# An antibody Fv against valyl-tRNA synthetase

The binder covers a surface of valyl-tRNA synthetase from Ectothiorhodospiraceae where helices, strands and loops present hydrophobic side chains among charged ones.

Target sequence: MKMSLDGADGTYRIQGYADGEIRINDVRYGQSLLVAPDTLITEWGPTSLEAVGRTDFKPVHELDPEVVLLGTGARQIFPSRELMLGMFESGIGLEVMDTASACRTYNVLMSEGRRVVAALIIDQGR

Starting Fv: VH: QVQLVQSGAEVKKPGASVKVSCKAFGYTFTDHLIHWVRQAPGQGLEWVGWIFPEIDSARYAQKFQGRVTMTRDTSISTAYMELSRLRSDDTAVYYCARNLNLYVLALDSWGQGTMVTVSS VL: DIQMTQSPSSVSASVGDRVTIACQASQYIISYLNWYQQRPGKAPQLLIYAASNLQSGVPSRFSGSGSGTDFTLTINSLQPEDFATYYCQQWFPLPATFGGGTKLEIK

Structure prediction before any mutation:
């Protein structure tokens, strides 16, 4: 689900990440999502890195980001070669880190006014 | 042992084109990006662009967009950089270098460099 | 584009000295910074990748540290072969950009 931001400065800020939930603008999300300063997509389908494919990044391309962060869950896990090749071919560079690091990095880049998109995987299982 | 061997020095007049080759040895050529970096005499390093040989995909620094073309021939493990409409400020040593891997864009092996001199 | 500022532009030192070289990014680059060594007339060589990882075959007297915008290359117990020019380089995001270099000269 894509939501438009209502608020004083028009930006989405990540306030916390713990216990499999991400808190954004006082709302808790327990599922993988895409967040940019002006856009939040809460029904971004992948539930694990293994489920991520090139087509899951189509909404990211439409946002025309300078930087794309891929938060891979509790640990940094490098995507498959096939995904990386597809992203290079489509012109999208992914910066890969664990989801906690991606949340912190998103806030720094957003506060600098950078065109950032964070694709955040929240692993639901053990 | 990884090695990148470049074509020899070139002397060109303004307005001409130059094509520099970079032949790879000791690794699977299509597994790594090839970057091109130049260094004018007495100056620092300047990134020109990269090519990903497996998919023939290239990206160029904005300064060179429209004047540079990066290509490759995977059958002989060779990358090429062609720079057109040469100017005197294009005089530089041109290096090819490969990236460490797809996830870390560090230049872990460099060619010996190709001096391109542009003089009227 | 991210601008990389190196300091000092040159430094004179003796064999056995400890030297530090600084590199500052104009914007946040996480830890996506590499260090290269270039001897006169030679191609650059990778020393450190991702701020602090020592490249295979590089002596342990070289180390890197920092994150965000401020980074340091340290050379402990300088050797004669260490007199060269050192460059930092960022890749977050492209285009990749290099610092202006730091020339390390023998005193």
């Amino acid at each position: 689900m894509k939501m438009s931001l209502d608020g004083a400065d028009g930006t989405y800020r990540i306030q916390g990440y713990a216990d499999g939930e991400i808190r954004i603008n006082d709302v808790r999300y327990g599922q993988s999502l895409l967040v940019a300063p002006d856009t939040l997509i809460t029904e971004w389908g992948p539930t694990s890195l293994e489920a991520v494919g090139r087509t899951d990044f189509k909404p990211v391309h439409e946002l025309d980001p300078e930087v794309v962060l891929l938060g891979t869950g509790a640990r940094q896990i490098f995507p498959s070669r096939e995904l990386m090749l597809g992203m290079f071919e489509s012109g999208i560079g992914l910066e890969v880190m664990d989801t906690a690091s991606a949340c912190r990095t998103y806030n720094v880049l957003m506060s600098e006014g950078r065109r950032v998109v964070a694709a955040l995987i929240i692993d639901q299982g053990r | 042992q990884v090695q990148l061997v470049q074509s020899g020095a070139e002397v060109k007049k303004p307005g001409a084109s130059v094509k520099v080759s970079c032949k790879a040895f000791g690794y699977t050529f299509t597994d790594h990006l090839i970057h091109w970096v130049r260094q004018a005499p007495g100056q620092g390093l300047e990134w020109v662009g990269w090519i990903f040989p497996e998919i023939d995909s290239a990206r160029y620094a904005q300064k060179f967009q429209g004047r540079v073309t990066m290509t490759r021939d995977t059958s002989i493990s060779t990358a090429y950089m062609e720079l057109s409409r040469l100017r005197s400020d294009d005089t530089a040593v041109y290096y090819c270098a490969r990236n460490l891997n797809l996830y870390v864009l560090a230049l872990d092996s460099w060619g010996q460099g190709t001096m391109v001199t542009v003089s009227s | 584009d991210i601008q990389m500022t190196q300091s000092p532009s040159s430094v004179s030192a003796s064999v056995g000295d400890r030297v530090t070289i600084a590199c500052q990014a104009s914007q946040y680059i996480i830890s996506y910074l590499n260090w290269y060594q270039q001897r006169p007339g030679k191609a650059p060589q990778l020393l450190i990748y991702a701020a602090s990882n020592l490249q295979s075959g590089v002596p342990s007297r070289f180390s890197g540290s920092g994150s965000g915008t401020d980074f340091t290359l340290t050379i402990n117990s300088l050797q004669p072969e260490d007199f060269a020019t050192y460059y930092c380089q960022q890749w977050f995001p492209l285009p990749a950009t290099f610092g202006g270099g730091t020339k390390l000269e023998i005193k």

Binder residues carry H: for the heavy chain or L: for the light chain and are numbered sequentially along each. Target residues have no prefix. All structures are computed, and each effect comes from comparing modelled interfaces rather than from measurement.

At the start, the heavy chain covers the target from Phe78 to Glu89. The light chain lies over Val67, Leu69 and Glu95 and reaches the stretch from Thr105 to Arg114.

## The CDR1 loops at Glu95, Arg81 and Arg114

L:Y32N is predicted to improve binding. In CDR-L1, the tyrosine rests against Glu95, whereas the smaller asparagine forms a hydrogen bond with it. The heavy chain also adjusts, gaining contacts with Met84, Phe88 and Gly91 while H:Glu54 leaves Leu85. The benefit could therefore come from the new bond or from a better overall fit once the ring is gone. This variant becomes the running best.

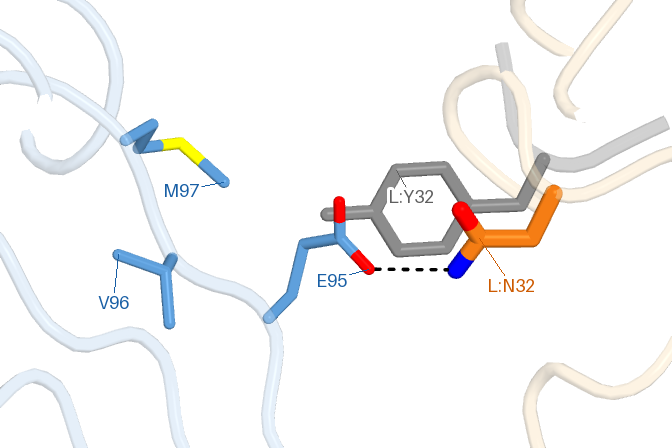
L:Y32N beside Glu95, Val96 and Met97, with the old side chain in gray, the new one in orange and target residues in blue. Here and below, any dashes link polar atoms that lie close in one sampled model; a bond that most other predictions lack is treated as absent in the text.

For H:D31N, the predicted effect is neutral, and the change is not kept. In the running best, this CDR-H1 aspartate only grazes Arg81, as does the asparagine. Such a marginal contact may explain why the charge is dispensable.

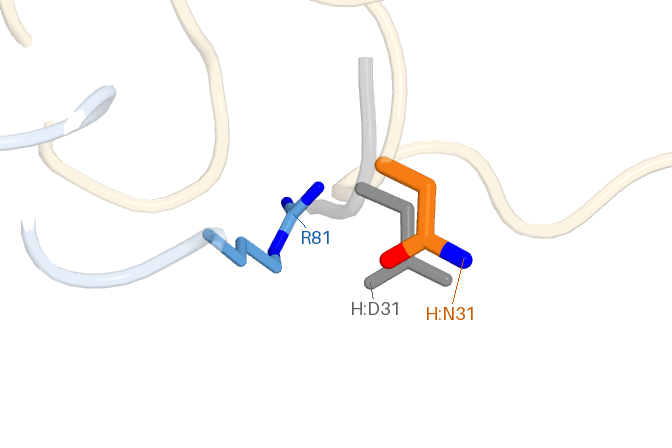
H:D31N next to Arg81.

L:Q27D/L:Y28D is predicted to impair binding severely and is set aside. In CDR-L1, L:Gln27 lies against Arg114 and hydrogen-bonds to it. L:Tyr28 covers Val108 and Leu109 and makes backbone hydrogen bonds to Glu112 and Arg114. The variant cannot be placed reliably on the target, so its contacts are unknown. Aspartate would be a poor partner for the two hydrophobic residues, but the effects of the two changes cannot be separated.

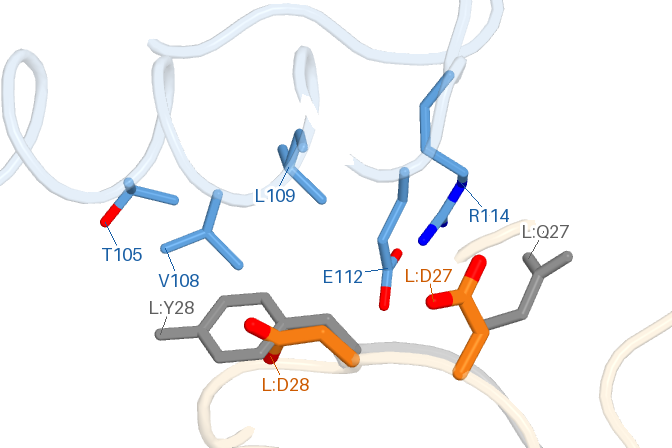
L:Q27D/L:Y28D laid onto the earlier design's pose, near Val108, Leu109, Glu112 and Arg114.

## CDR-H3 and CDR-H2 from Arg81 to Gly91

H:L102I leaves predicted binding about the same, so leucine stays. In CDR-H3, it touches the helical residues Arg81, Met84, Leu85 and Phe88. Isoleucine keeps all but Leu85, while H:Thr30 loses its backbone hydrogen bond to Arg81. Either branched hydrophobic side chain appears to suit this face.

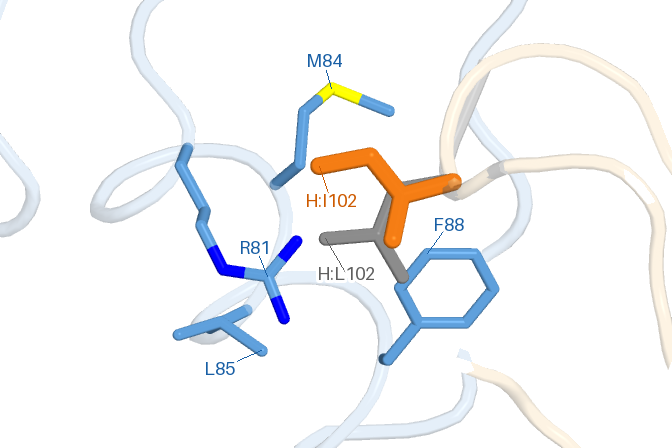
H:L102I among Arg81, Met84, Leu85 and Phe88.

The predicted effect of H:R59L is also neutral, and the running best stands. The CDR-H2 arginine hydrogen-bonds to the backbone of Ser90 and lies against Gly91. Leucine cannot make that bond but retains the Gly91 contact. L:Leu94 now reaches Gly91 too, which may offset the loss.

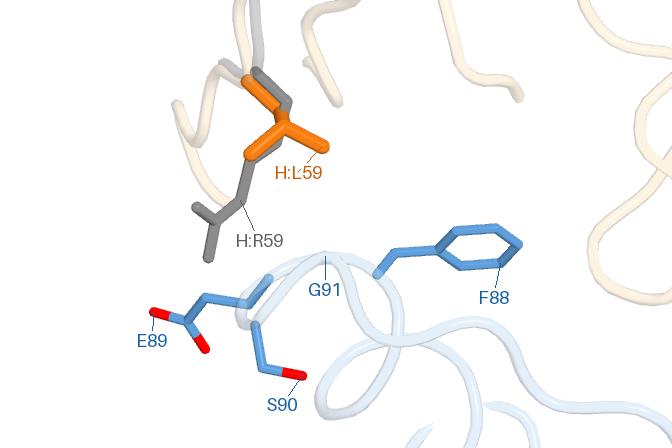
H:R59L with Phe88, Glu89, Ser90 and Gly91.

## CDR-L3 over the strands

L:F92L makes no appreciable difference to predicted binding and is not adopted. The CDR-L3 phenylalanine contacts Val67, Glu95 and Leu109. Leucine keeps the first two, suggesting that a smaller nonpolar side chain is sufficient here.

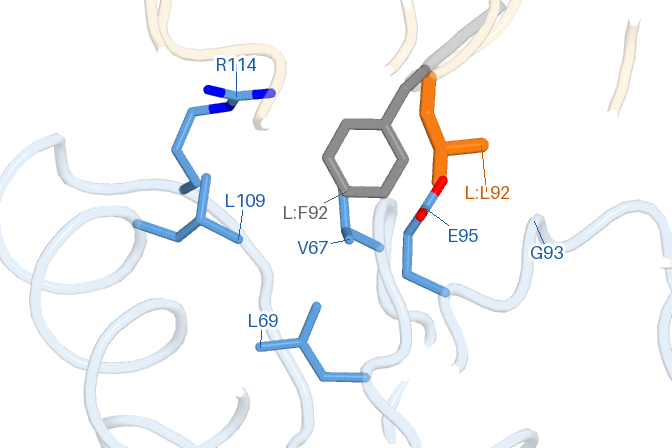
L:F92L near Val67, Leu69, Glu95 and Leu109.

With H:D31E/L:F92D, the predicted effect is strongly negative, and neither change is retained. H:Glu31 stays at the fringe of Arg81, like the aspartate before it. L:Asp92 gives up Val67 and Leu109 and puts a negative charge beside Glu95. The hydrogen bonds from L:Asn32 to Glu95 and from H:Thr30 to Arg81 disappear, although L:Ser31 gains one to Glu95 and L:Ile30 reaches Leu109. Charge repulsion and lost hydrophobic contact at L:92 are the likeliest causes, but that change is not tested alone.

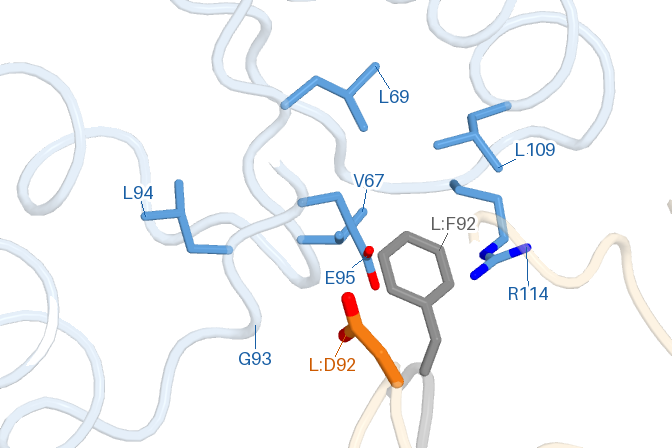
L:F92D near Val67, Glu95, Leu109 and Arg114.

## The heavy chain around Leu85 and Phe88

H:F52V has a positive predicted effect. The CDR-H2 phenylalanine sits against Leu85 and Phe88, which valine scarcely reaches. Its neighbours gain contacts, however: H:Glu54 and H:Ile55 meet Leu85, and H:Ser57 meets Glu89. Elsewhere, H:Leu102 loses Met84. Removing the bulky ring plausibly lets the rest of the loop settle against the helix. The change joins L:Y32N in the running best.

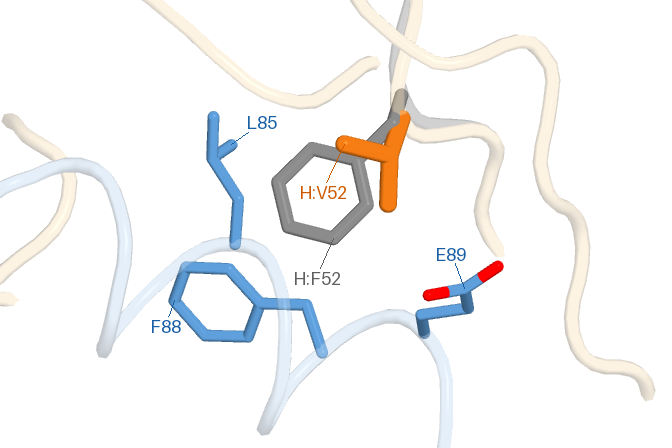
H:F52V facing Leu85, Phe88 and Glu89.

H:L102N/H:L105G is predicted to impair binding greatly, so both leucines remain. In the running best, H:Leu102 lies against Arg81, Leu85 and Phe88, and H:Leu105 also meets Phe88. No dependable bound arrangement emerges for the variant. A polar amide and a glycine probably remove too much hydrophobic surface from CDR-H3, though the share of each is unknown.

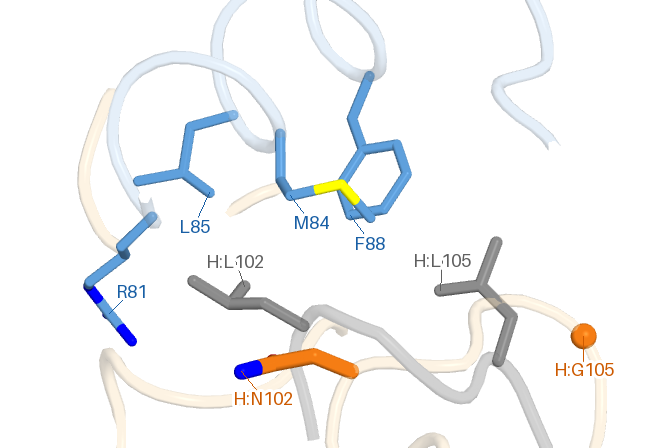
H:L102N/H:L105G with Arg81, Met84, Leu85 and Phe88.

## The light chain around Gly93 and Glu95

Repeated on the current running best, L:F92L is again neutral for predicted binding and is not kept. Phenylalanine here contacts only Gly93, while leucine reaches both Gly93 and Val67. The added contact brings no evident advantage.

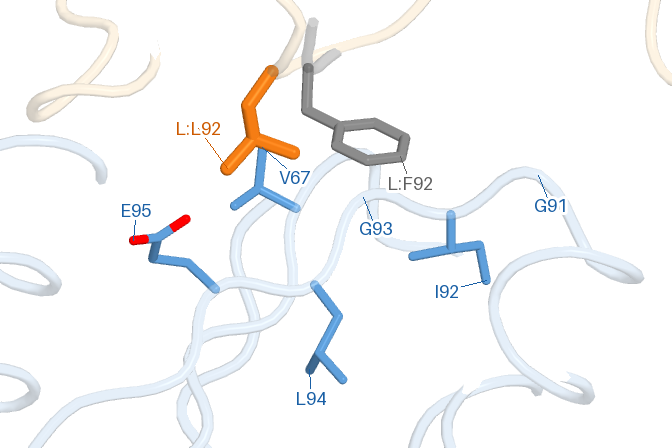
L:F92L near Val67, Gly91, Gly93 and Glu95.

L:I30V/L:N32V leaves predicted binding essentially unchanged, and the running best stands. L:Val30 keeps the isoleucine's contacts with Glu95 and Thr105 and adds Leu69 and Leu109. L:Val32 loses the hydrogen bond to Glu95 and hardly meets that residue, but L:Ser31 now bonds to it. These shifts may balance out, or the asparagine's bond may matter little.

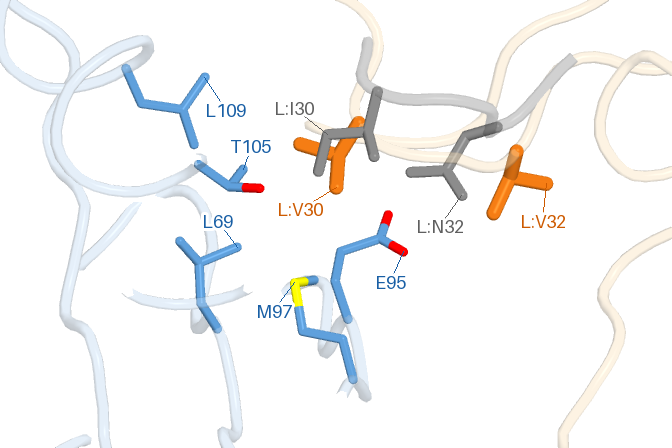
L:I30V/L:N32V with Leu69, Glu95, Thr105 and Leu109.

## Hydrophobic contacts across both chains

The predicted effect of H:L33F/L:I30L is negative, and the pair is dropped. In CDR-H1, phenylalanine adds Leu85 to the leucine's contact with Phe88. L:Leu30 adds Met97 to the existing contacts with Glu95 and Thr105, and H:Leu102 regains Met84. Against this, the salt bridge from H:Asp31 to Arg81 is lost, as are the contacts of H:Ile55 with Leu85 and H:Ser57 with Glu89. A new ring may crowd CDR-H2 away from the helix, although either change could be responsible.

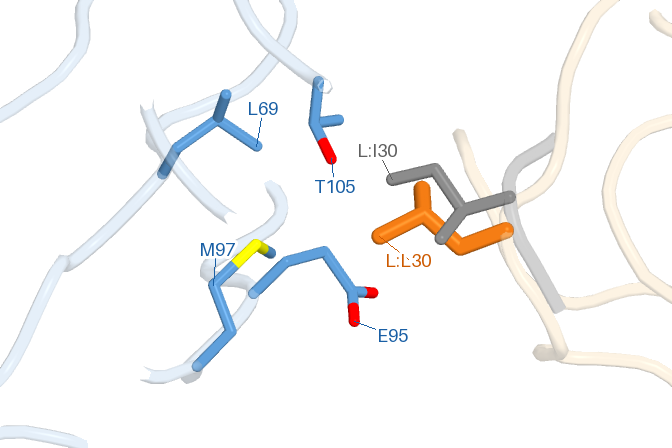
L:I30L among Leu69, Glu95, Met97 and Thr105.

H:Y103H is predicted neither to improve nor to impair binding, and tyrosine stays. Both rings lie against Phe78, Pro79 and Met84. Histidine lacks the tyrosine's hydrogen bond to the Pro79 backbone, and neighbouring H:Leu102 loses Leu85. Ring packing thus seems to matter more than that bond at this CDR-H3 position.

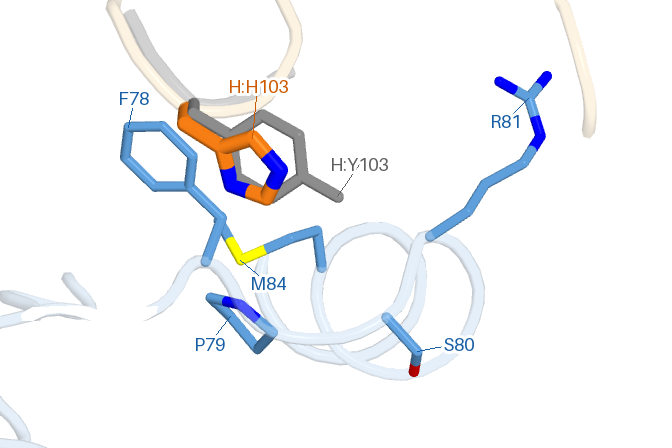
H:Y103H beside Phe78, Pro79 and Met84.

## CDR-L3 at Glu66 and Val67

L:F92L/L:P93V is predicted to improve binding. L:Leu92 contacts Val67 and Glu95, where phenylalanine touched Gly93. L:Val93 rests against Glu66, whereas proline only brushed Glu66 and Arg114. L:Asn32 also gains packing against Glu95, while H:Leu102 loses Leu85. Because L:F92L alone is neutral on the same background, the gain appears to require L:P93V, either by itself or together with the leucine. Replacing the rigid proline may let the loop fit more closely. Both changes enter the running best.

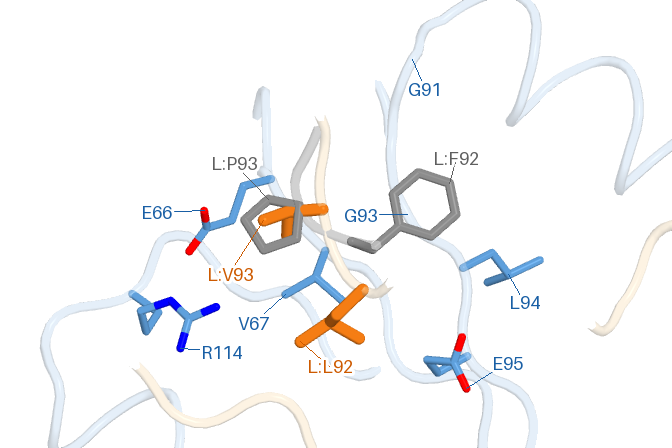
L:F92L/L:P93V with Glu66, Val67, Gly93, Glu95 and Arg114.

## Around Arg81, Glu89 and Glu95

For H:T30W, the predicted effect is neutral, and threonine is retained. Its backbone hydrogen bond to Arg81 is lost, and the tryptophan makes only glancing contact. H:Asp31 forms a backbone bond to Arg81 instead, possibly compensating, while L:Asn32 loses its packing against Glu95.

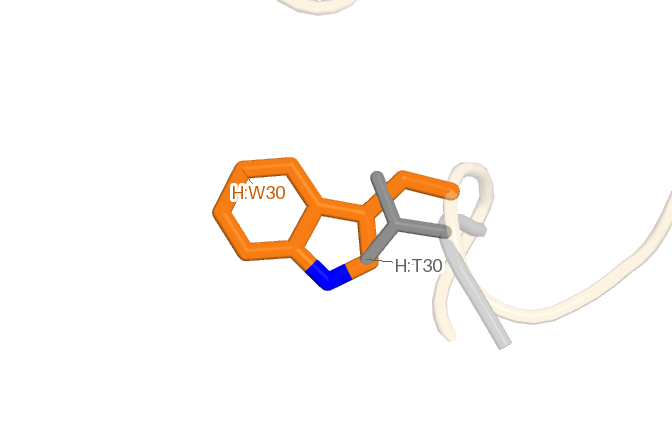
H:T30W, with no target residue close enough to be drawn.

H:I55L has little effect on predicted binding and is not carried forward. Both isomers contact Leu85 and Glu89, as suits their similar size and chemistry. H:Val52 gains Phe88 and H:Leu102 gains Leu85, while L:Asn32 no longer packs against Glu95, with no net benefit.

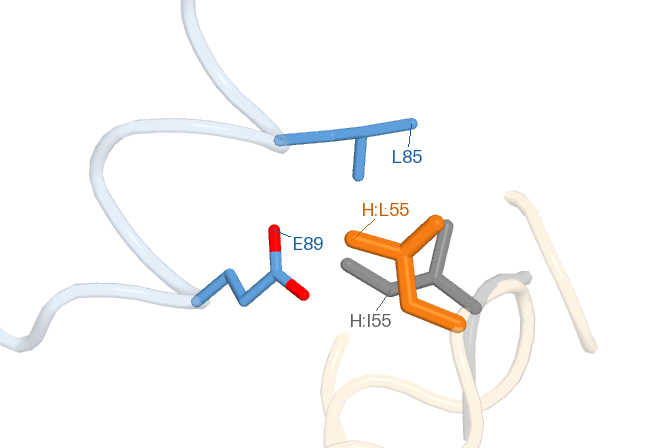
H:I55L against Leu85 and Glu89.

With L:N32D, predicted binding stays about level, and asparagine remains. Aspartate gives up both the hydrogen bond and the packing with Glu95 and brings a like charge close to it. The contacts do not explain why this is tolerated. Together with the valine variant, the result suggests that L:Y32N helps more by removing bulk than by adding a bond.

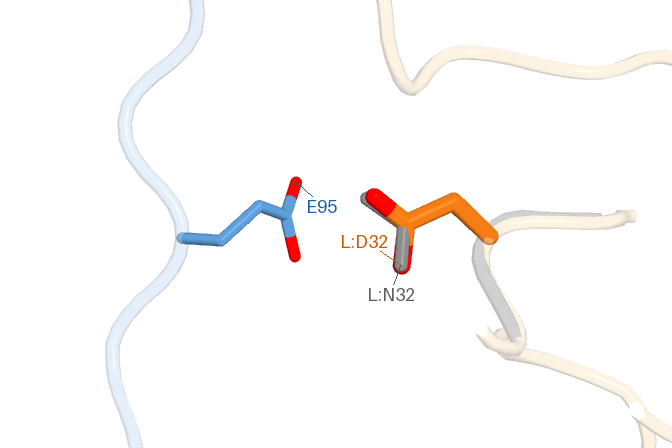
L:N32D beside Glu95.

## The whole interface

The best design overall carries H:F52V/L:Y32N/L:F92L/L:P93V. Together these changes are predicted to improve binding greatly over the start, and the interface is modelled with confidence.

Final Fv: VH: QVQLVQSGAEVKKPGASVKVSCKAFGYTFTDHLIHWVRQAPGQGLEWVGWIVPEIDSARYAQKFQGRVTMTRDTSISTAYMELSRLRSDDTAVYYCARNLNLYVLALDSWGQGTMVTVSS VL: DIQMTQSPSSVSASVGDRVTIACQASQYIISNLNWYQQRPGKAPQLLIYAASNLQSGVPSRFSGSGSGTDFTLTINSLQPEDFATYYCQQWLVLPATFGGGTKLEIK

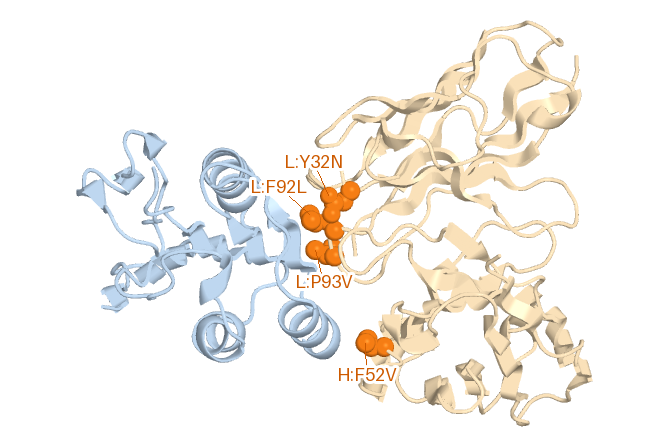
The final complex, with the target in pale blue, the binder in pale orange and the side chains that differ from the start as orange spheres.

On the heavy chain, the predictions favor hydrophobic cover for Met84, Leu85 and Phe88, supplied by H:Leu33, H:Trp50, H:Ile55, H:Leu102 and H:Leu105. Leucine or isoleucine serves at H:55 and H:102, and valine is preferred to phenylalanine at H:52. A tyrosine or histidine ring at H:103 covers Phe78 and Pro79. H:Asp31 and H:Glu54 form salt bridges with Arg81, though the charge at H:31 appears dispensable.

On the light chain, the predictions favor keeping L:Gln27 and L:Tyr28 against Arg114, Val108 and Leu109. They also favor a side chain smaller than tyrosine at L:32 and a nonpolar one at L:92, with leucine there and valine at L:93 the best pairing tried.

The changes to avoid are inferred from paired variants: acidic residues at L:27 and L:28, an acid at L:92 beside Glu95, loss of both CDR-H3 leucines, and possibly extra bulk at H:33. Overall, the modelled interface tolerates the loss of individual hydrogen bonds and appears to depend more on hydrophobic side chains that fit without crowding.